A largely helical surface that mixes charged and hydrophobic side chains poses a double problem: a binder has to cover the nonpolar patches without stranding the charges beside them. The surface here belongs to a DUF1311 domain-containing protein from Sinirhodobacter populi, and the binder is a 124-residue nanobody. All structures and outcomes below are computed, and none has been measured in an experiment.

Target sequence, possibly a single domain of the protein: MERLRWPDCPPAPDPVESCLAQIDRACREIAFCELADVIAGSRITALRKALSHCREEERRDTGAGDLDSRTVEAELASLEQTLPLEQAYRADQRDLAIARLTEAQNRLRGGCTAEAEMNETLKSRVRAALTISAAEMVAISRDRAVARVAQIW

Starting nanobody: QVQLQESGGGLVQAGGSLKLSCTASGLTLSDYGMGWFRQIARKKREFVASISGFGGFTNYLDSVKGRFIISRDDAKNTLYLQMNSLKPEDTAVYYCAADDGPFILRTGLGILYWGQGTQVTVSS

The two are predicted to dock like this:
Amino acid sequence: MERLRWPDCPPAPDPVESCLAQIDRACREIAFCELADVIAGSRITALRKALSHCREEERRDTGAGDLDSRTVEAELASLEQTLPLEQAYRADQRDLAIARLTEAQNRLRGGCTAEAEMNETLKSRVRAALTISAAEMVAISRDRAVARVAQIW
Amino acid sequence: QVQLQESGGGLVQAGGSLKLSCTASGLTLSDYGMGWFRQIARKKREFVASISGFGGFTNYLDSVKGRFIISRDDAKNTLYLQMNSLKPEDTAVYYCAADDGPFILRTGLGILYWGQGTQVTVSS
């Protein structure tokens, strides 16, 4: 019997707060995965531009810049080599985060029935947490990541 | 206002160990690419190690791989660099760095915040 009736349950660490924390962490992890994928693409583009500029400076014998073409080229090669593996790993991380989000939401729905005892702030947080859609979270996170990259330029 | 504060540097004999700490305020470490760079006098800053946000992908300069271990403690919002089997050539000022995104490039392109640095001196 995983559910306890109030008042048979002594005060304990609030399982509602635990579920809310798990939901928050899952959402942050989804957002991280989307941002990382978008930023990786932007970094490759920036490195290719930097490489072209370094080579032009070296051809004109004006290369007083902070980076040389060999350093930039090595970083670009390394990033291009490891990126597919990192993207595959992050796809798995995102799927696990989505599963954790769903699981925490289900526990929040079924495991805590002391709704009448929650203050209005906590009720609002629970309601917001239960309305989160994993698909919407992914889409919003990607849109935010794209907007962030655009602001850098 | 983001601040990165390093500590744990000092003087150590070759073969010894040190653990560097970097405590962050104004940002949540797990959301950012974090890393360590070092600078020997009159030389460019050199990448040492990095750790991505969530998931903890790590990367190391070849010459320190196997000797240095980067880690973080999300509860303390603190980044660590455990340095073992130290050599005189590891002598440098070590800087904590945070990228504006989720991981650090070895070139340092994209780093938004730097710490003030902590001196590590390895005597023969």

Residues are numbered sequentially along each chain, with no antibody numbering scheme. Each round makes one change to the nanobody and is compared with the best design so far.

## Round 1: Leu105Arg

If Leu105Arg is applied to the binder, predicted binding drops sharply. Leu105, in CDR3, rests against the target's Arg43, Leu47 and Glu75, whereas the arginine variant cannot be placed reliably on the target. Although Glu75 offers an opposite charge, arginine probably suffers from the nearby Arg43 and gives Leu47 a poorer nonpolar partner. Leucine stays.

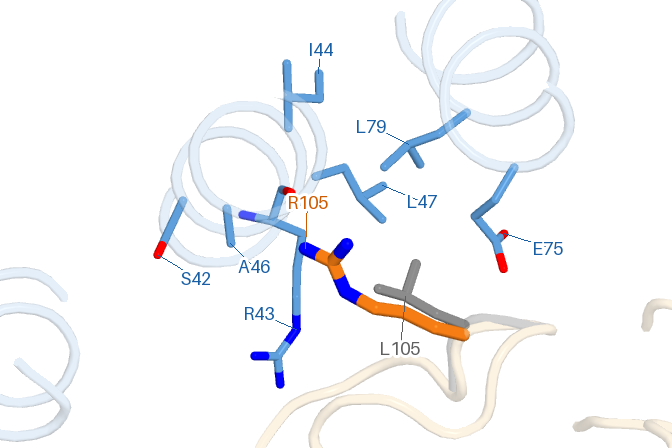
Leu105Arg laid onto the earlier design's pose near Arg43, Leu47 and Glu75, with the old side chain gray, the new one orange and target residues blue. Dashes in these pictures mark polar contacts in a single prediction; only those that persist from model to model count as bonds in the text.

## Round 2: Asp31Ser

Asp31Ser is predicted to be highly detrimental to binding. Asp31, in CDR1, forms a salt bridge with the target's Arg28. Serine is shorter and neutral, and with it no dependable binding arrangement emerges. The missing charge pair is the likely cause, and aspartate is kept.

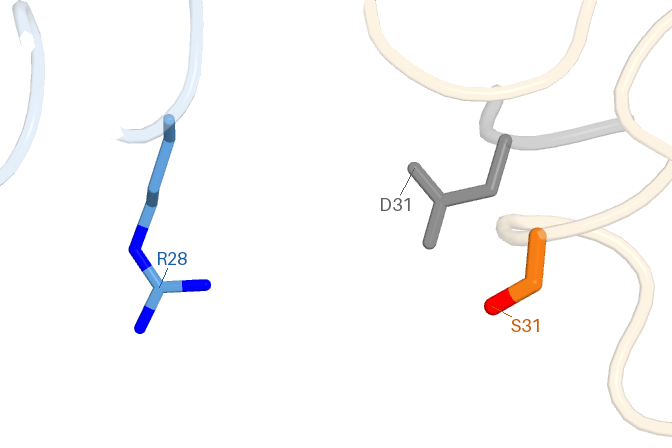
Asp31Ser with the target's Arg28.

## Round 3: Gly55Ile

With Gly55Ile, the nanobody is expected to bind more weakly than the best design so far. Gly55, in CDR2, has no consistent contact with the target, and the variant's placement is uncertain, so contacts do not explain the loss. A branched side chain may restrict a turn that needs glycine's freedom. The change is dropped.

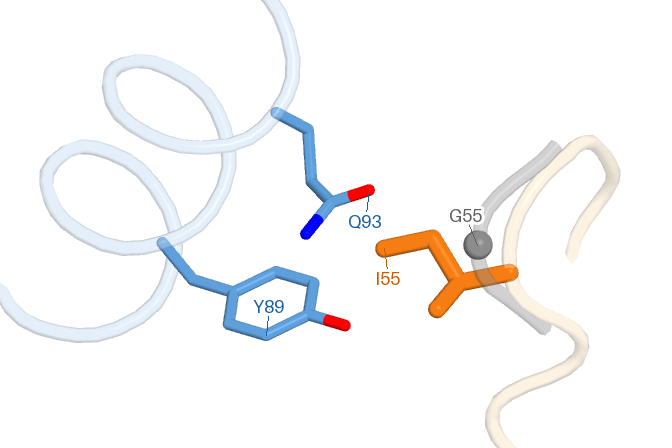
Gly55Ile with the target's Tyr89 and Gln93.

## Round 4: Asp99Ser

Modeling suggests that Asp99Ser greatly loosens binding. Asp99, in CDR3, makes a salt bridge with the target's Arg43, a residue that several CDR3 side chains surround. The serine variant has no well-defined complex, plausibly because a hydroxyl cannot offset the charge of a partly enclosed arginine. Asp99 remains.

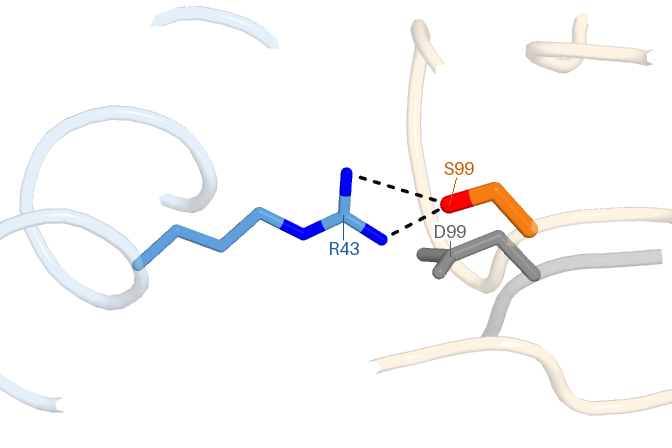
Asp99Ser with the target's Arg43.

## Round 5: Phe103Tyr

If Phe103Tyr is applied, predicted binding rises sharply. Phe103, in CDR3, lies against the target's Ile39, Ala40 and Arg43. Tyrosine instead touches Glu86 and hydrogen bonds to it, while its backbone hydrogen bonds to Arg43. The added hydroxyl appears to give the ring a specific polar anchor.

Elsewhere, the binder's framework Lys44 gains a hydrogen bond to the backbone of the target's Gly65, and the binder's Pro102 loses touch with Leu35. Tyr103 is carried forward.

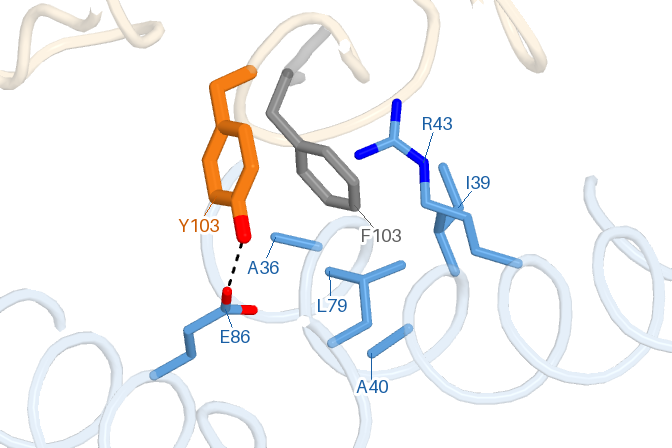
Phe103Tyr among the target's Ile39, Ala40, Arg43 and Glu86.

## Round 6: Asp31Thr

Applied to this binder, Asp31Thr is predicted to be very harmful to binding. The salt bridge with the target's Arg28 is no longer possible, and the complex becomes unreliable. Serine and threonine differ in shape but fare alike, which points to the negative charge as what matters. Asp31 stays.

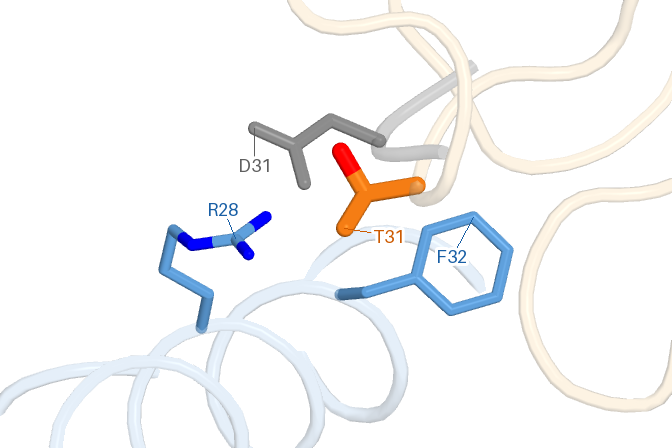
Asp31Thr laid onto the earlier design's pose, with the target's Arg28 and Phe32.

## Round 7: Gly53Glu

The Gly53Glu variant is expected to bind far more weakly than the best design so far. Gly53, in CDR2, only grazes the target's Phe32, and glutamate leaves the nanobody without a clear position on the target. There may be little room here, and an aromatic ring is a poor neighbor for a carboxylate. Glycine is retained.

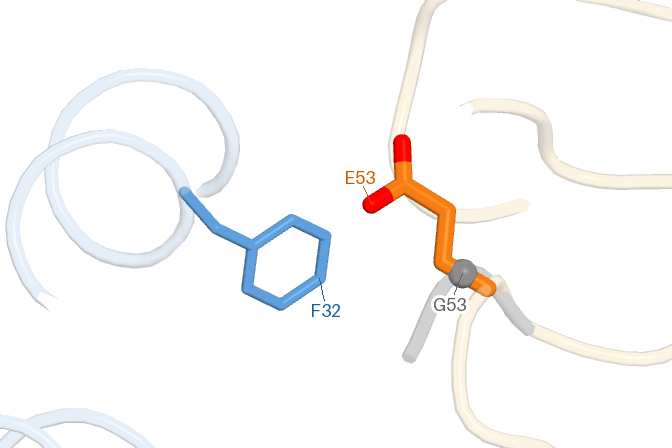
Gly53Glu with the target's Phe32.

## Round 8: Ile104Phe

Modeling suggests that Ile104Phe loosens binding considerably. Ile104, in CDR3, makes no lasting contact with the target, and the variant gives no trustworthy complex, so the contacts offer no explanation. A bulky ring might disturb the loop between the binder's Tyr103 and Leu105, both of which do engage the target. The change is set aside.

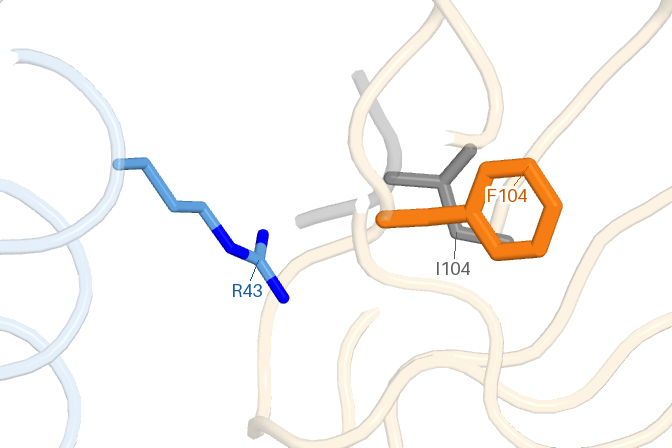
Ile104Phe with the target's Arg43.

## Round 9: Phe54Ile

If Phe54Ile is applied, predicted binding falls steeply. The ring of Phe54, in CDR2, lies across the target's Arg25, Arg28, Glu29 and Phe32, while the isoleucine variant finds no settled orientation. Hydrophobicity alone seems insufficient: a flat aromatic face can meet both arginines and another ring in ways a branched chain cannot. Phe54 stays.

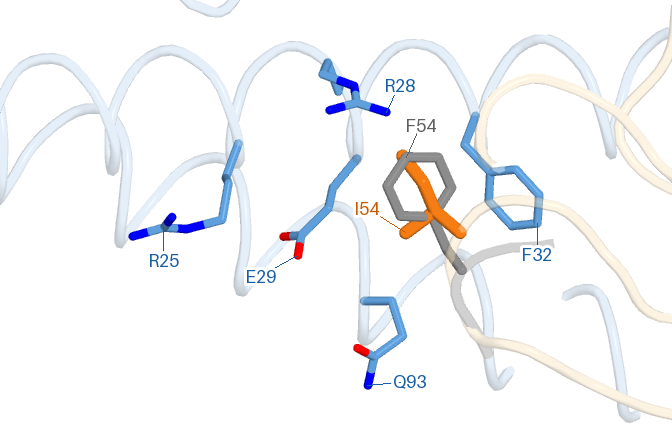
Phe54Ile with the target's Arg25, Arg28, Glu29 and Phe32.

## Round 10: Asp99Asn

Asp99Asn is predicted to be strongly detrimental to binding. Asparagine keeps nearly the size and shape of aspartate but cannot form its salt bridge with the target's Arg43, and the complex is again poorly defined. Taken with the serine result, this suggests that the position needs the charge itself. Aspartate is kept.

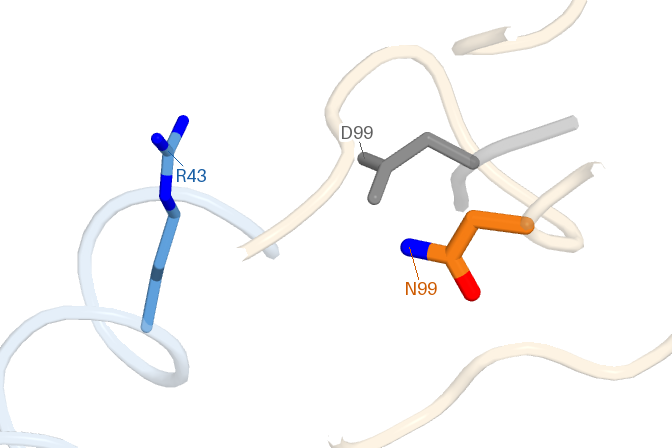
Asp99Asn with the target's Arg43.

## Round 11: Ile104Pro

With Ile104Pro, the nanobody is expected to bind more strongly than the best design so far. Neither residue holds a contact with the target, so the gain has no direct explanation at the interface. Proline restricts the backbone and may hold CDR3 in a useful shape without the bulk of phenylalanine. Pro104 joins Tyr103 in the design.

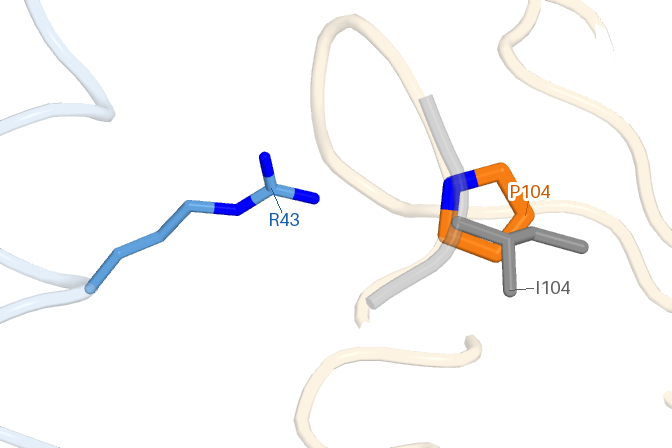
Ile104Pro with the target's Arg43.

## Round 12: Asp100Gly

The modeled complex suggests that Asp100Gly tightens binding. Asp100, in CDR3, paired with the target's Arg43 in the starting design, but by now it only leans on Ile39 and hydrogen bonds to Arg148 through its backbone. Glycine keeps that backbone bond.

The binder's Leu109 also moves from the target's Ala46 and Leu47 to Leu67 and Trp153, and the binder's Leu112 gains contact with Ile152. Removing a carboxylate from beside a nonpolar residue, and freeing the backbone, may let the loop settle better. Gly100 is carried forward.

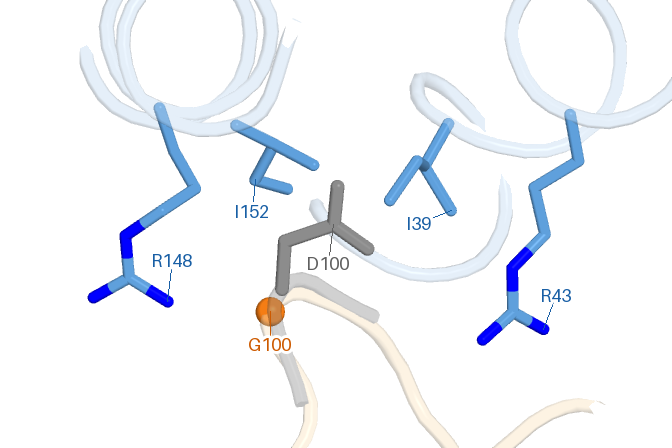
Asp100Gly with the target's Ile39, Arg43, Arg148 and Ile152.

## Round 13: Gly101Phe

If Gly101Phe is applied, predicted binding drops heavily. Gly101, in CDR3, brushes the target's Phe32, Leu35, Ile39, Arg43 and Ile152, and the variant cannot be positioned with any certainty. These mostly hydrophobic surroundings might seem to invite a ring, but the backbone probably sits too close to admit one. Glycine remains.

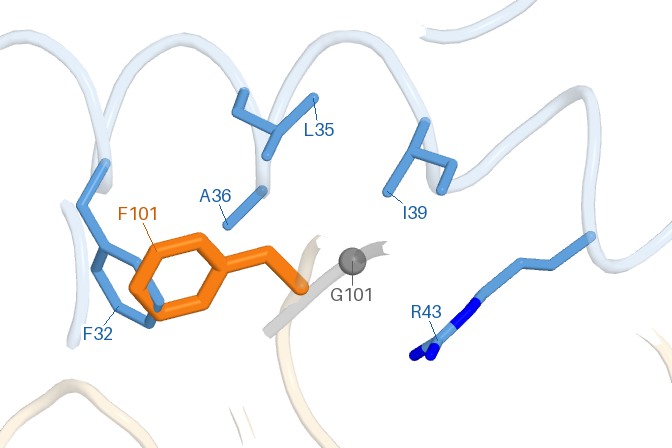
Gly101Phe laid onto the earlier design's pose, near the target's Phe32, Leu35, Ile39 and Arg43.

## Round 14: Pro102Leu

Applied to this binder, Pro102Leu is predicted to be severely detrimental to binding. Pro102, in CDR3, nestles against the target's Phe32, Ala36 and Arg43, and leucine keeps only Phe32 and Ala36. The binder's Asp31 loses its salt bridge with Arg28, gaining a backbone hydrogen bond to Arg148, and the binder's Phe54 parts from Arg25. Proline's compact ring seems to keep all three CDRs in register, and it stays.

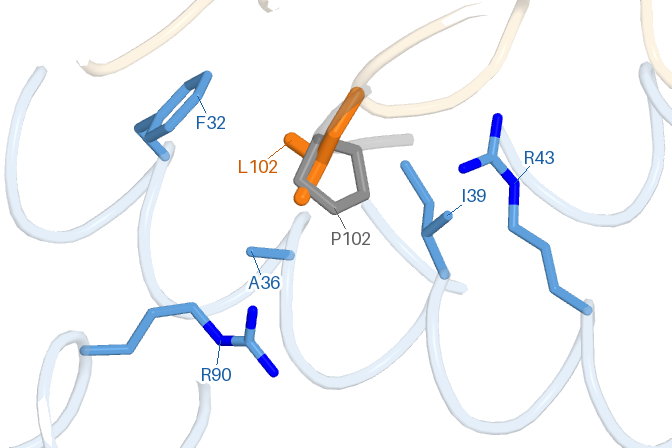
Pro102Leu with the target's Phe32, Ala36, Ile39 and Arg43.

## Round 15: Leu105Val

The Leu105Val variant is expected to bind more weakly than the best design so far. Valine still touches the target's Arg43 and Glu75 but no longer reaches Leu47. New contacts appear elsewhere, including the binder's Tyr32 with Arg148, but the binder's Asp31 and Pro102 lose Arg28 and Arg43 respectively. Together with the arginine result, this suggests a need for a nonpolar side chain of leucine's length. Leu105 is kept.

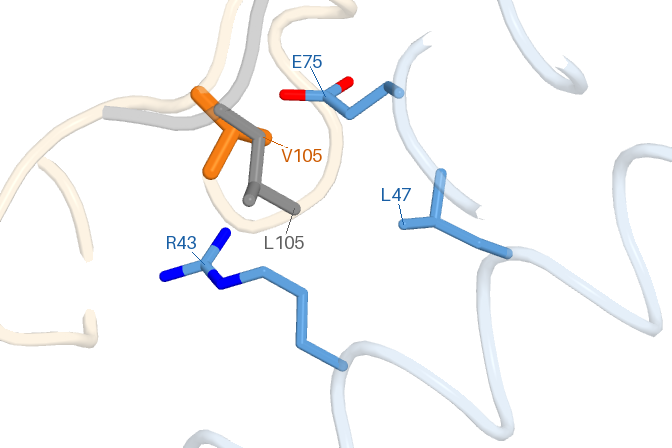
Leu105Val with the target's Arg43, Leu47 and Glu75.

## Round 16: Tyr113His

The modeled complex suggests that Tyr113His loosens binding. Tyr113, at the end of CDR3, only skims the target's Gln151, and histidine makes no regular contact. The binder's Tyr32 and Leu109 pick up Arg148 and Leu47, while its Pro102 loses Arg43. These small shifts do not clearly explain the result, though tyrosine may support the base of the loop. It is retained.

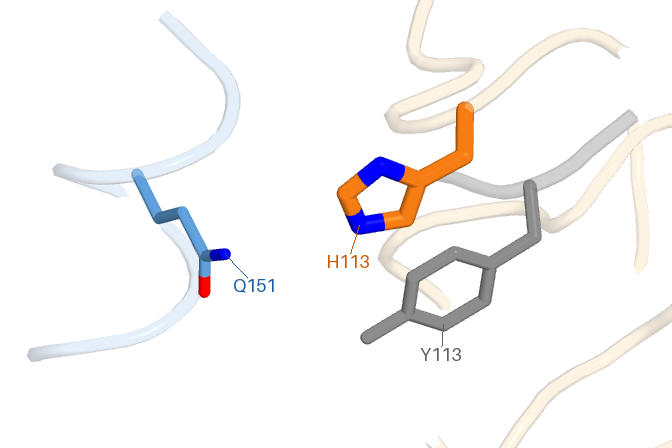
Tyr113His with the target's Gln151.

## Round 17: Thr107Gln

If Thr107Gln is applied, predicted binding stays about flat. Thr107, in CDR3, touches the target's Leu67, Thr71, Val72 and Glu75, hydrogen bonding to Glu75 through both side chain and backbone. Glutamine preserves those bonds and the Val72 contact, and adds a bond to the backbone of Thr71, but gives up Leu67. The binder's Leu109 also loses Leu67, while its Tyr103 gains packing with Arg43. The trade appears even, and threonine stays.

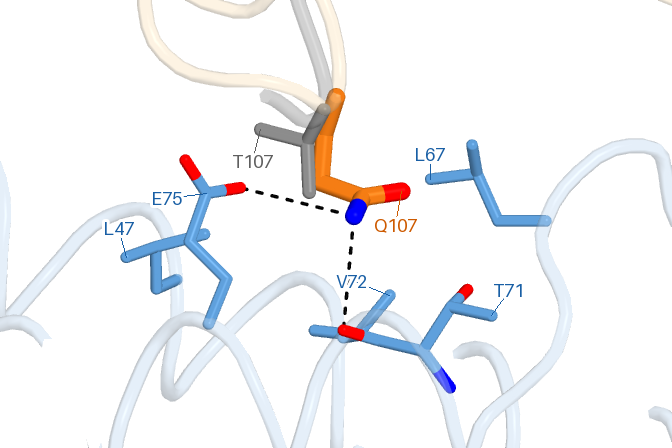
Thr107Gln with the target's Leu67, Thr71, Val72 and Glu75.

## Round 18: Tyr103Phe

Tyr103Phe is predicted to be detrimental to binding. Phenylalanine keeps the backbone hydrogen bond to the target's Arg43 but loses all contact with Glu86. The binder's Asp31 and Pro102 also lose Arg28 and Arg43, despite new packing by its Tyr32 and Leu109. The reversal supports the hydroxyl as a useful anchor even in the altered loop, and Tyr103 is kept.

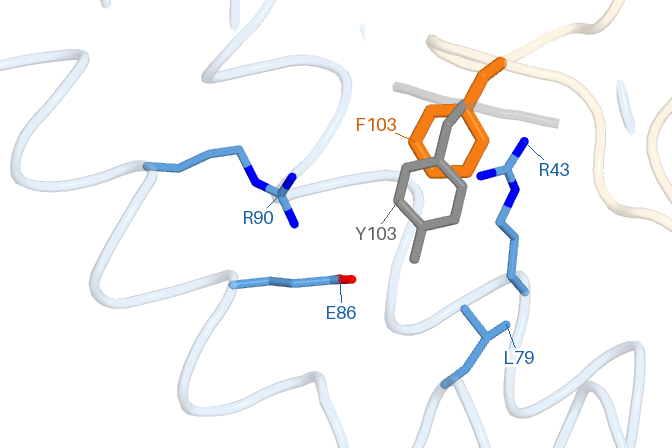
Tyr103Phe with the target's Arg43, Leu79, Glu86 and Arg90.

## What this target wants from a binder

The best design overall is Asp100Gly/Phe103Tyr/Ile104Pro. It has a confidently modeled interface and is predicted to bind far better than the starting nanobody.

Final sequence: QVQLQESGGGLVQAGGSLKLSCTASGLTLSDYGMGWFRQIARKKREFVASISGFGGFTNYLDSVKGRFIISRDDAKNTLYLQMNSLKPEDTAVYYCAADGGPYPLRTGLGILYWGQGTQVTVSS

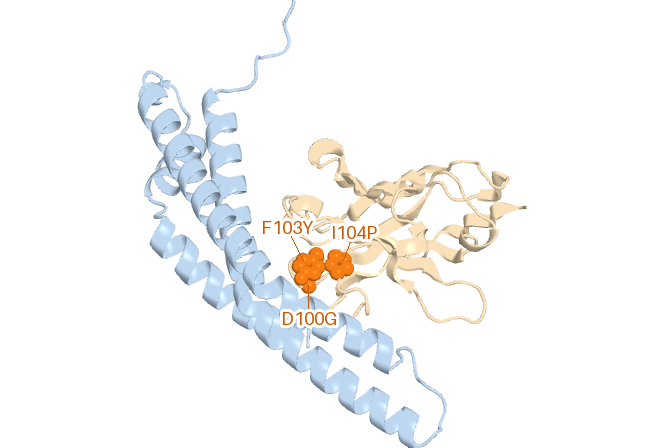
The whole final complex, with the target pale blue, the binder pale orange and the side chains that differ from the start as orange spheres.

The predictions favor negative charges at binder positions 31 and 99, facing the target's Arg28 and Arg43. They favor an aromatic ring at 54 over the patch around the target's Phe32, tyrosine at 103 to reach Glu86, and leucine at 105 to reach Leu47. Position 107 accepts threonine or glutamine, both of which hydrogen bond to Glu75. The binder's Phe57, Leu109 and Leu112 add nonpolar contact, and its framework Lys44 and Asp74 add polar bonds, though none of these was varied.

Loop shape appears to matter too: the predictions favor glycine at binder positions 53, 55, 100 and 101, proline at 102 and 104, and tyrosine over histidine at 113. They argue against neutralizing Asp31 or Asp99, shortening or charging Leu105, and adding bulk at the glycines or at 104, even where the existing residue makes little contact with the target.